Swaps in a nanobody against a Desulfacinum PqqD family protein

Target, a PqqD family protein of the HPr-rel-A system: MKREDGRWRANKSWVHPYEWDQTVLYHELSGDLHILSPIAEAVWRRLEEGPAATAELVNRVRGELDLQWTADLEEQVVALFQEMDASGLIERTFP

Starting nanobody, numbered sequentially rather than by an antibody scheme: EVQLVESGGGLVQPGGSLRLSCAASGSTSGILLKAWYRQAPGKGRELVAGIFSSGRTFYADSVKGRFTISRDNAKNTLYLQMNSLRPEDTAVYYCAFYRPPGLGARNIVYWGQGTLVTVSS

Structure prediction before any mutation:
């Protein structure tokens, strides 16, 4: 399993946040808007502060959303990172 | 399950005005955000304006003060009033309706087929 690989960062070069009724991200290369779920919003807000490892992001979600930590939750949050990466919103940092 | 049809495009001189309409059919329950996009020849699609279900609006800097987004919820119709048109506003204009994700990051987005606006002297 590769859940502990690397660090993540927000793709700030191409992604522009708008703080409306919910956080909405505009990806200027695709032209897409992305309305963020509460979990995705917590991830994005943490990555706006700087790159973070998977465990740091999971801990941030846990703290912001008052969730009980389980292995199941970590897997769901990691799957969310992969979706955000596939949409061009975040990316892995390279060493 | 949502179908969008734009209308109101055409040829107009610089300084002129046009009003675009986007008629929606099907179930619009759960749509949070409605937007206008445009795509000029040889360029990528860009966001022009949007309106949330709350009524809050936003605009690209290039169109602020000239364009006004509005809606008629009873008619399921989105509008874009375009004033003081310039040659650089020439593009195909699309409406898009956004349903937010339940889980994950993927939105459901419905697109119209577009209406051409040409601003030329």

All structures and binding effects described here are computed predictions, not experimental measurements.

1. Q: What does Ala105Ile in CDR3 do to the starting design?
A: The mutant outperforms it in silico and becomes the template, the design on which further swaps are made. Alanine offers only a backbone hydrogen bond to target Glu83. Isoleucine packs against target Leu36, Glu83, Met84 and Leu89, probably filling a largely hydrophobic patch that a methyl group cannot reach. Nearby, binder Pro101 and Gly104 gain contact with target Ser37.

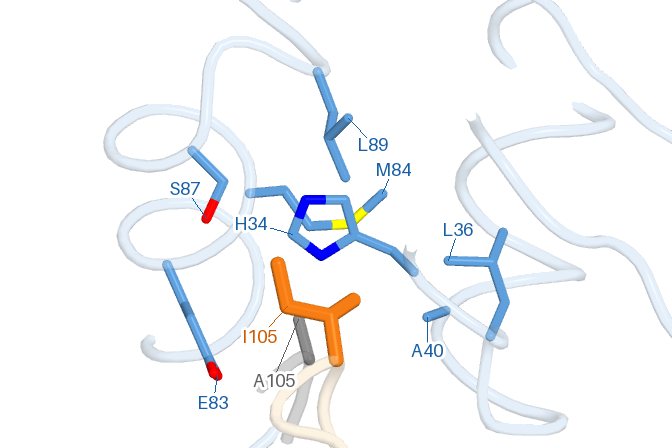
Ala105Ile near target Leu36, Glu83, Met84 and Leu89, with the old side chain gray, the new one orange and target residues blue. Each close-up shows one of several predicted models, with close polar atoms joined by dashes; some don't hold up in repeat predictions, and the text doesn't count them.

2. Q: How do Leu33Val in CDR1, Arg56Gly in CDR2 and Gly104Phe in CDR3 fare together?
A: They score above the template, and all three are kept. Val33 settles against target Ile35, which leucine only grazed, while Gly56 gives up most of arginine's contact with target Trp20. Phe104 trades glycine's backbone bonds to target Ser37 for packing on the helix at target Leu80. Binder Ser54 also gains a hydrogen bond to target Trp20. Extra hydrophobic burial may help, but no single swap can be credited.

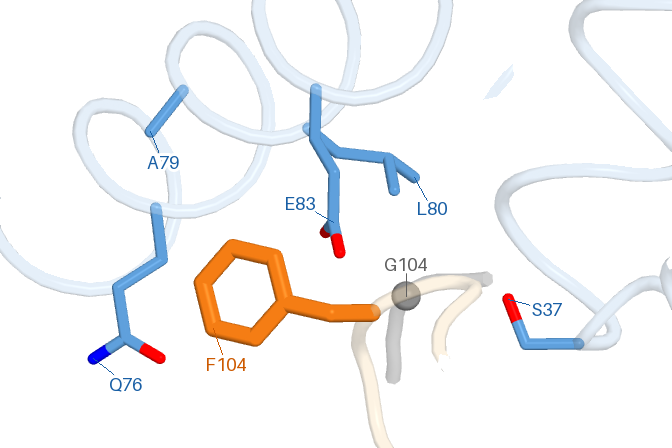
Gly104Phe with target Ser37, Gln76, Ala79, Leu80 and Glu83.

3. Q: What follows from Tyr98Glu in CDR3?
A: The mutant scores far below the template. Tyrosine rests on target Leu33, and with glutamate no reliable binding arrangement emerges. A charged carboxylate is probably a poor substitute for a ring against this nonpolar strand residue.

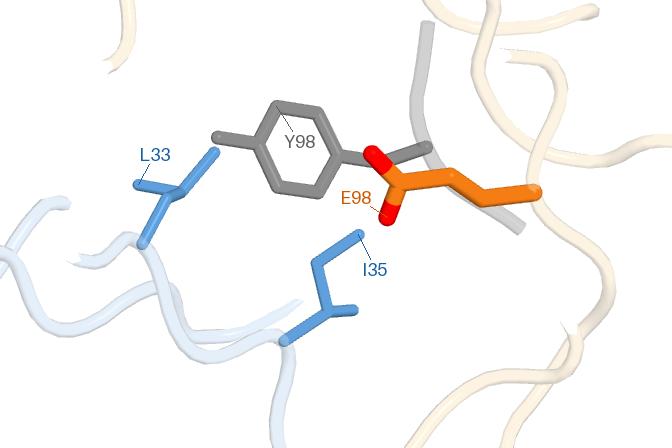
Tyr98Glu with target Leu33 and Ile35.

4. Q: What about Phe52Tyr and Phe58Met in CDR2, with Phe104Trp?
A: This combination underperforms in silico and is dropped. Tyr52 adds a hydrogen bond to the backbone of target Gln22 but loses target Glu19. Met58 exchanges target Val24 for Trp20, and Trp104 moves from target Leu80 to Gln76. Binder Leu47 and Ser54 lose contacts too. The phenylalanines may fit these surfaces better, though the effects cannot be separated.

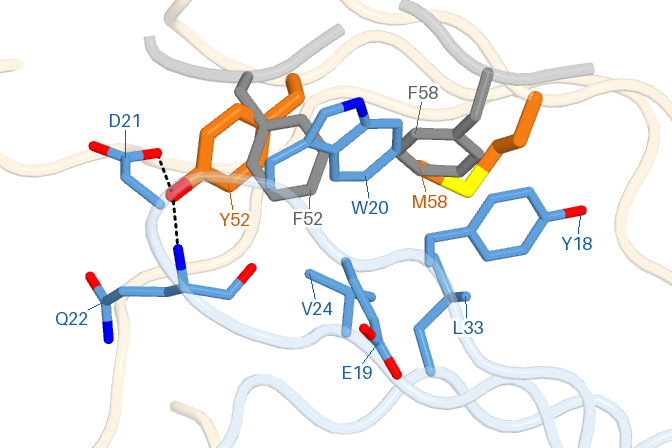
Phe52Tyr and Phe58Met with target Tyr18, Glu19, Trp20, Gln22 and Val24.

5. Q: How does the design respond to Gly55Thr and Gly56Leu in CDR2, plus Gly102Val in CDR3?
A: The swaps are expected to reduce affinity, so the glycines stay. Leu56 packs on target Trp20, but Thr55 and Val102 lose even the faint contacts glycine made with target Trp20 and Ser37, respectively. Binder Ser54 no longer bonds to target Trp20. These loops may need backbone shapes that glycine adopts more easily.

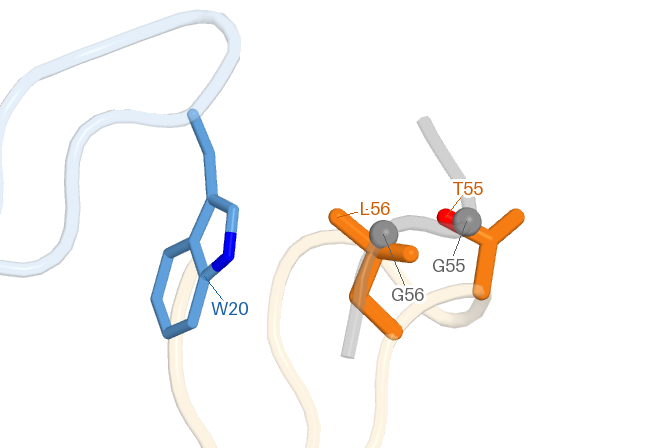
Gly56Leu and Gly55Thr with target Trp20.

6. Q: Where do Gly56Asn, Pro100Met in CDR3 and Phe104Leu leave the design?
A: It scores far below the template. Asn56 packs on target Trp20 and bonds to target Asp21, while binder Ser54 loses its bond to that tryptophan. Met100 reaches target Gln22, where proline brushed target Ile35. Leu104 only skims the helix on which phenylalanine packed. The new contacts apparently fail to offset the losses.

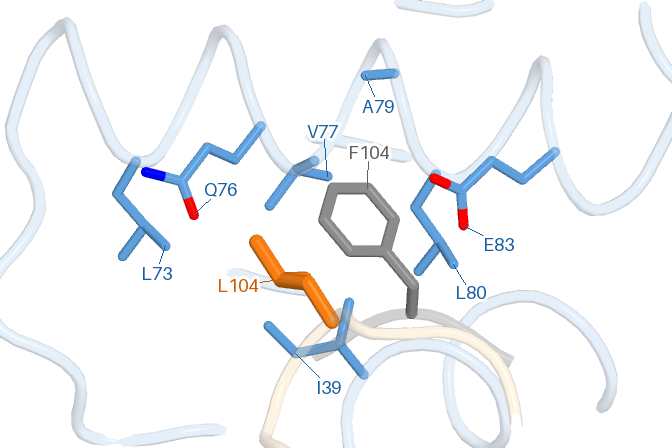
Phe104Leu with target Gln76, Leu80 and Glu83.

7. Q: What happens with Ser54Asp, Phe104Leu and Ile105Leu?
A: The mutant underperforms the template in silico. Asp54 forfeits serine's hydrogen bonds to target Trp20 and Asp21 and puts a negative charge beside that aspartate. Leu104 shifts from target Leu80 to Ile39 and Gln76, and Leu105 loses isoleucine's hold on target Glu83 and Met84. Repulsion and poorer packing could both contribute.

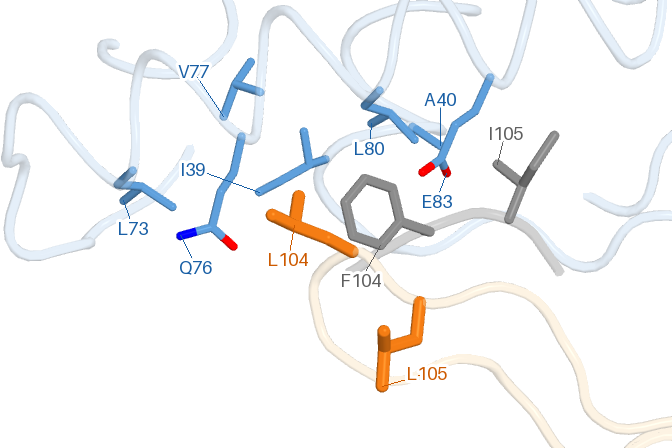
Phe104Leu and Ile105Leu with target Ile39, Gln76, Leu80 and Glu83.

8. Q: What does Gly56Trp do alone?
A: It is expected to reduce affinity sharply. The indole packs on target Trp20, which glycine hardly reaches, but binder Phe52 loses target Trp20 and Gln22, and binder Ser54 loses its bond to target Asp21. Leucine and asparagine here also coincided with a lost Ser54 bond, suggesting that a side chain at 56 disturbs how CDR2 sits.

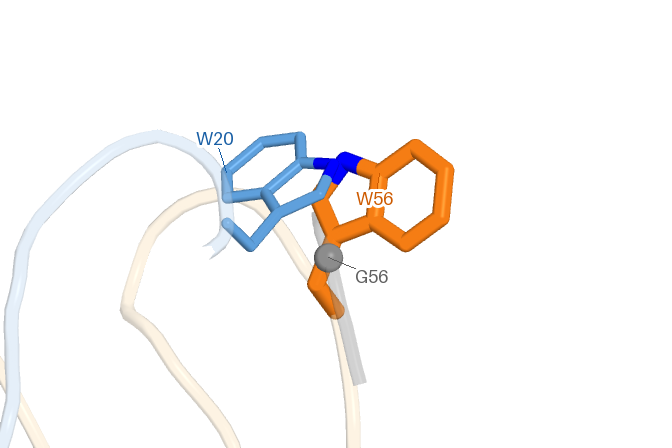
Gly56Trp with target Trp20.

9. Q: How does Asn107Arg in CDR3 compare?
A: It scores below the template. Asparagine packs on target Ile35 and hydrogen-bonds to its backbone. Arginine bonds to the backbone of target Leu33 instead and gives up the packing. The shorter amide seems better matched to the distance to this strand.

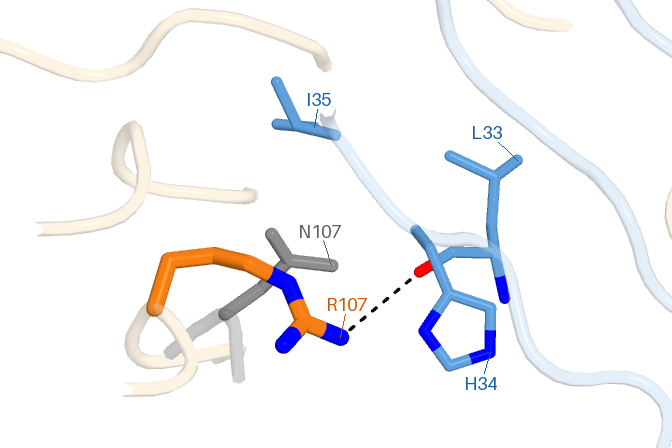
Asn107Arg with target Leu33, His34 and Ile35.

10. Q: And Ser54Trp?
A: The mutant underperforms badly in silico. Serine hydrogen-bonds to target Trp20 and Asp21, whereas the tryptophan version cannot be placed on the target with confidence. Together with the aspartate mutant, this suggests that the site suits a small, uncharged hydrogen-bond donor.

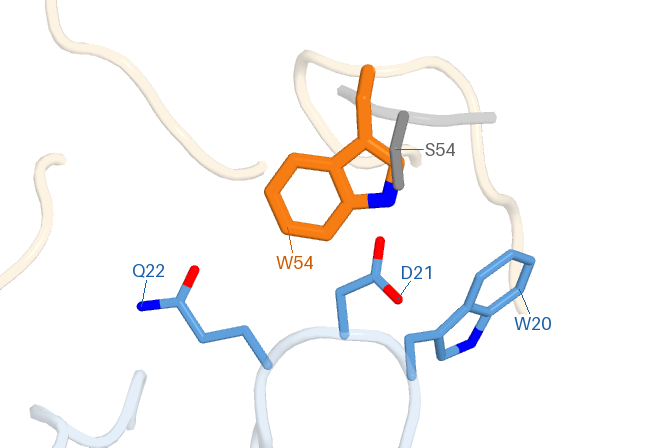
Ser54Trp with target Trp20, Asp21 and Gln22.

11. Q: What is the effect of Phe52Leu?
A: A large reduction in affinity is expected. Phenylalanine spans target Glu19, Trp20, Gln22 and Val24, while leucine retains only Trp20. Binder Leu47 also loses target Tyr18, and binder Ser54 its bond to target Asp21. A broad, flat ring probably seats this region in a way that hydrophobicity alone cannot.

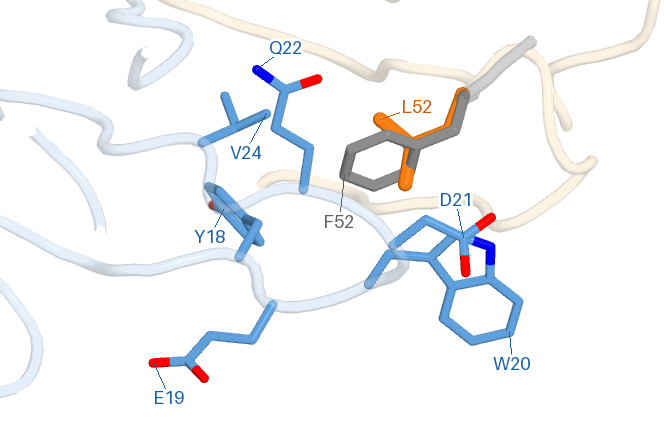
Phe52Leu with target Glu19, Trp20, Gln22 and Val24.

12. Q: How does Arg99Lys in CDR3 fare?
A: It scores level with the template, which keeps arginine. Both residues make only glancing contact with target Ile35, and the positive charge is preserved, so the interface probably changes little.

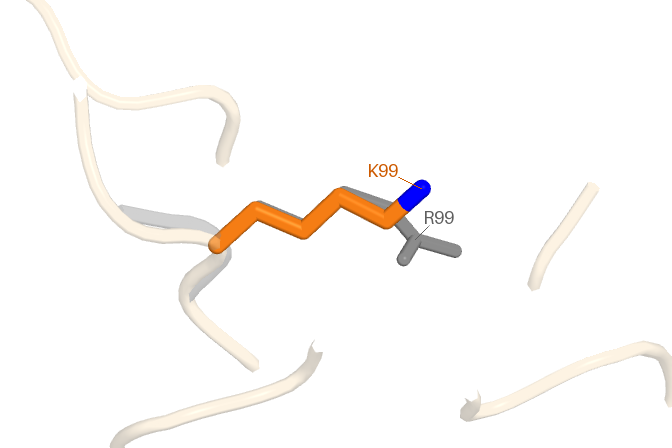
Arg99Lys, with no target residue close enough to be drawn.

13. Q: What comes of Leu103Val in CDR3?
A: Predicted affinity is essentially unchanged, and leucine stays. Valine preserves the backbone hydrogen bond to target Ser37 but loses the packing on target Ile39 and Gln76. That side-chain packing appears to add little.

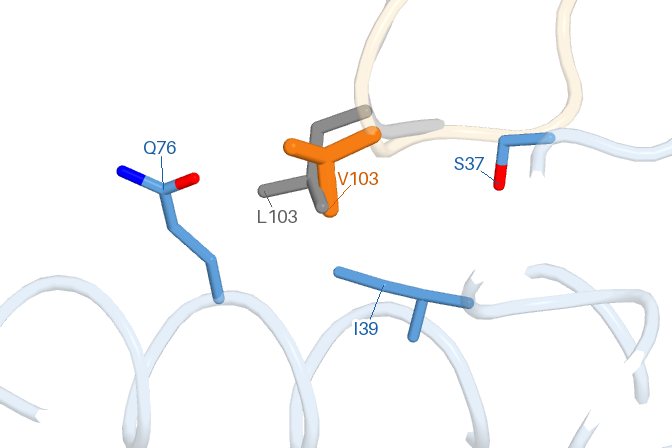
Leu103Val with target Ser37, Ile39 and Gln76.

14. Q: What about Arg106Lys in CDR3?
A: The mutant ties with the template in silico and is not adopted. Arginine's salt bridge to target Glu83 gives way to a backbone hydrogen bond with the same residue. The bridge seems dispensable, at least while the position remains positively charged.

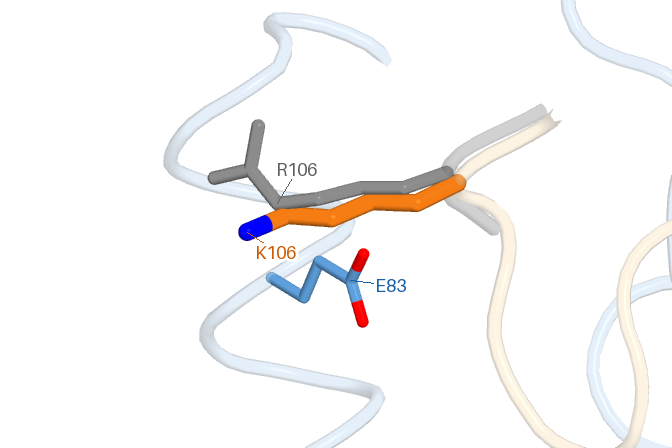
Arg106Lys with target Glu83.

15. Q: What does Pro101Leu in CDR3 do?
A: It is expected to enhance affinity, and the mutant becomes the template. Its own contacts do not explain this: proline packs on target Ile35, while leucine makes no lasting contact. However, binder Phe104 gains backbone hydrogen bonds to target Ser37, and binder Ile105 to target His34. Removing proline's constraint may let the loop align better with the target.

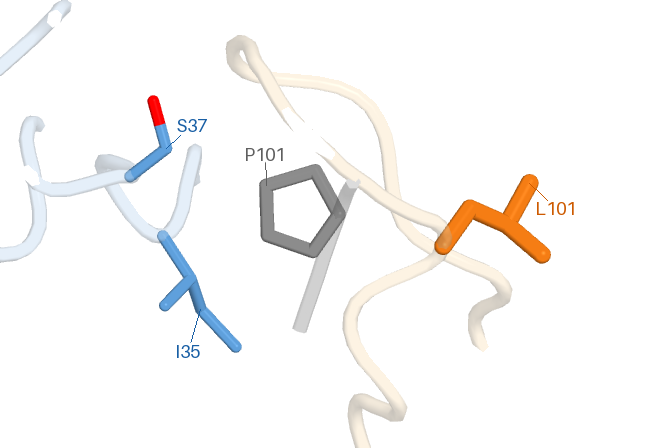
Pro101Leu with target Ile35 and Ser37.

16. Q: How does Ile108Leu in CDR3 compare?
A: It scores about the same, so isoleucine remains. Neither isomer consistently touches the target. Neighboring binder Asn107 picks up packing on target Ile35, with no evident benefit.

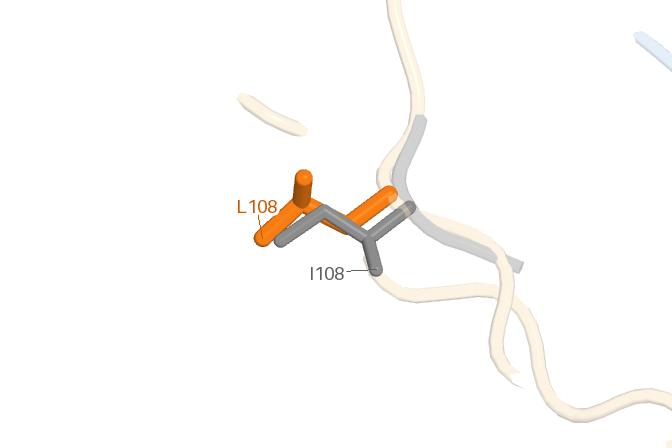
Ile108Leu, with no target residue near enough to be drawn.

17. Q: What follows from Phe58Lys?
A: The mutant underperforms in silico and is set aside. Phenylalanine covers target Tyr18, Val24 and Leu33. Lysine keeps Tyr18 and reaches target Trp20 but leaves both aliphatic residues, and binder Ser54 loses its bond to Trp20. Methionine here also left target Val24, so a ring seems to cover this nonpolar strand surface better than a flexible chain.

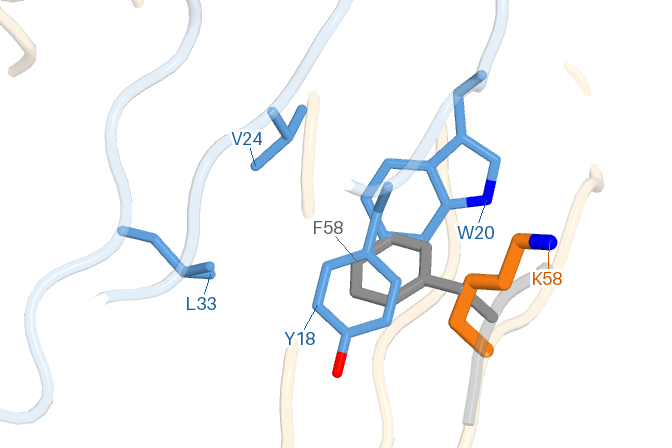
Phe58Lys with target Tyr18, Trp20, Val24 and Leu33.

18. Q: How do Gly102Ser, Ile105Tyr and Arg106Asn fare together?
A: They score far below the template and are discarded. Ser102, like glycine, only grazes target Ser37. Tyr105 keeps isoleucine's packing partners, adds target Leu80 and bonds to target Ser87, but loses the backbone bond to target His34. Asn106 gives up the salt bridge to target Glu83, and binder Phe104 loses target Ala79 and Glu83. Tyrosine may crowd its neighbor, or the lost charge may matter; this mutant cannot distinguish the causes.

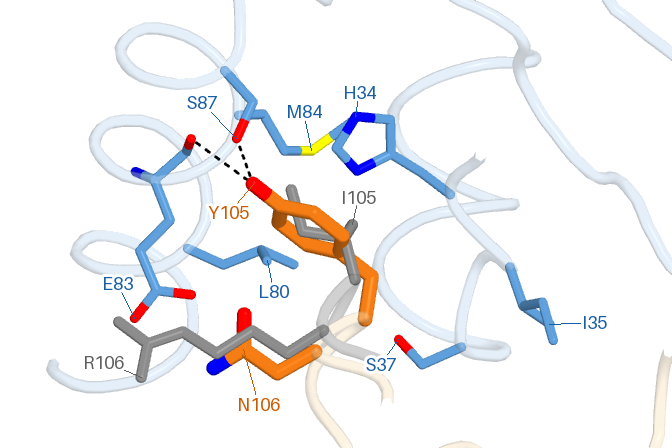
Ile105Tyr and Arg106Asn with target His34, Leu80, Glu83, Met84 and Ser87.

The best design carries Leu33Val, Arg56Gly, Pro101Leu, Gly104Phe and Ala105Ile. It far outperforms the starting nanobody in silico, and its interface is predicted with moderate confidence.

Final sequence: EVQLVESGGGLVQPGGSLRLSCAASGSTSGILVKAWYRQAPGKGRELVAGIFSSGGTFYADSVKGRFTISRDNAKNTLYLQMNSLRPEDTAVYYCAFYRPLGLFIRNIVYWGQGTLVTVSS

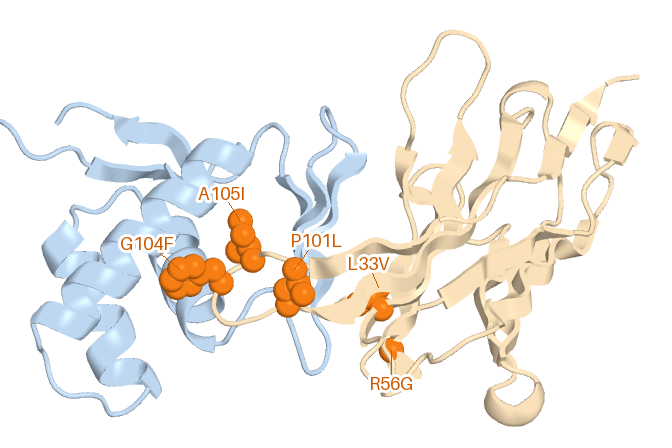
The final complex, with the target pale blue, the binder pale orange and the side chains that differ from the start as orange spheres.

What does this target want from a binder? Along the target's strands, the predictions favor aromatic rings: binder Phe52 across target Glu19, Trp20, Gln22 and Val24, binder Phe58 over target Tyr18, Val24 and Leu33, and binder Tyr98 on target Leu33. Beside target Trp20 and Asp21, they favor small residues, with Ser54 supplying hydrogen bonds and Gly56 leaving room. Binder Asn107 is preferred to arginine near target Ile35.

In CDR3, they favor the branched hydrophobe Ile105 against target Leu36, Met84 and Leu89, and leucine over proline at 101, apparently for better backbone bonding nearby. Phe104 on the target helix around Leu80 also belongs to the best design, though it is never tested alone. Binder positions 99, 103, 106 and 108 tolerate conservative swaps.

The predictions argue against bulk at binder positions 54 and 56, replacing the rings at 52, 58 or 98 with flexible or charged chains, and probably an acid beside target Asp21. An added contact can be a poor trade when neighboring residues lose theirs.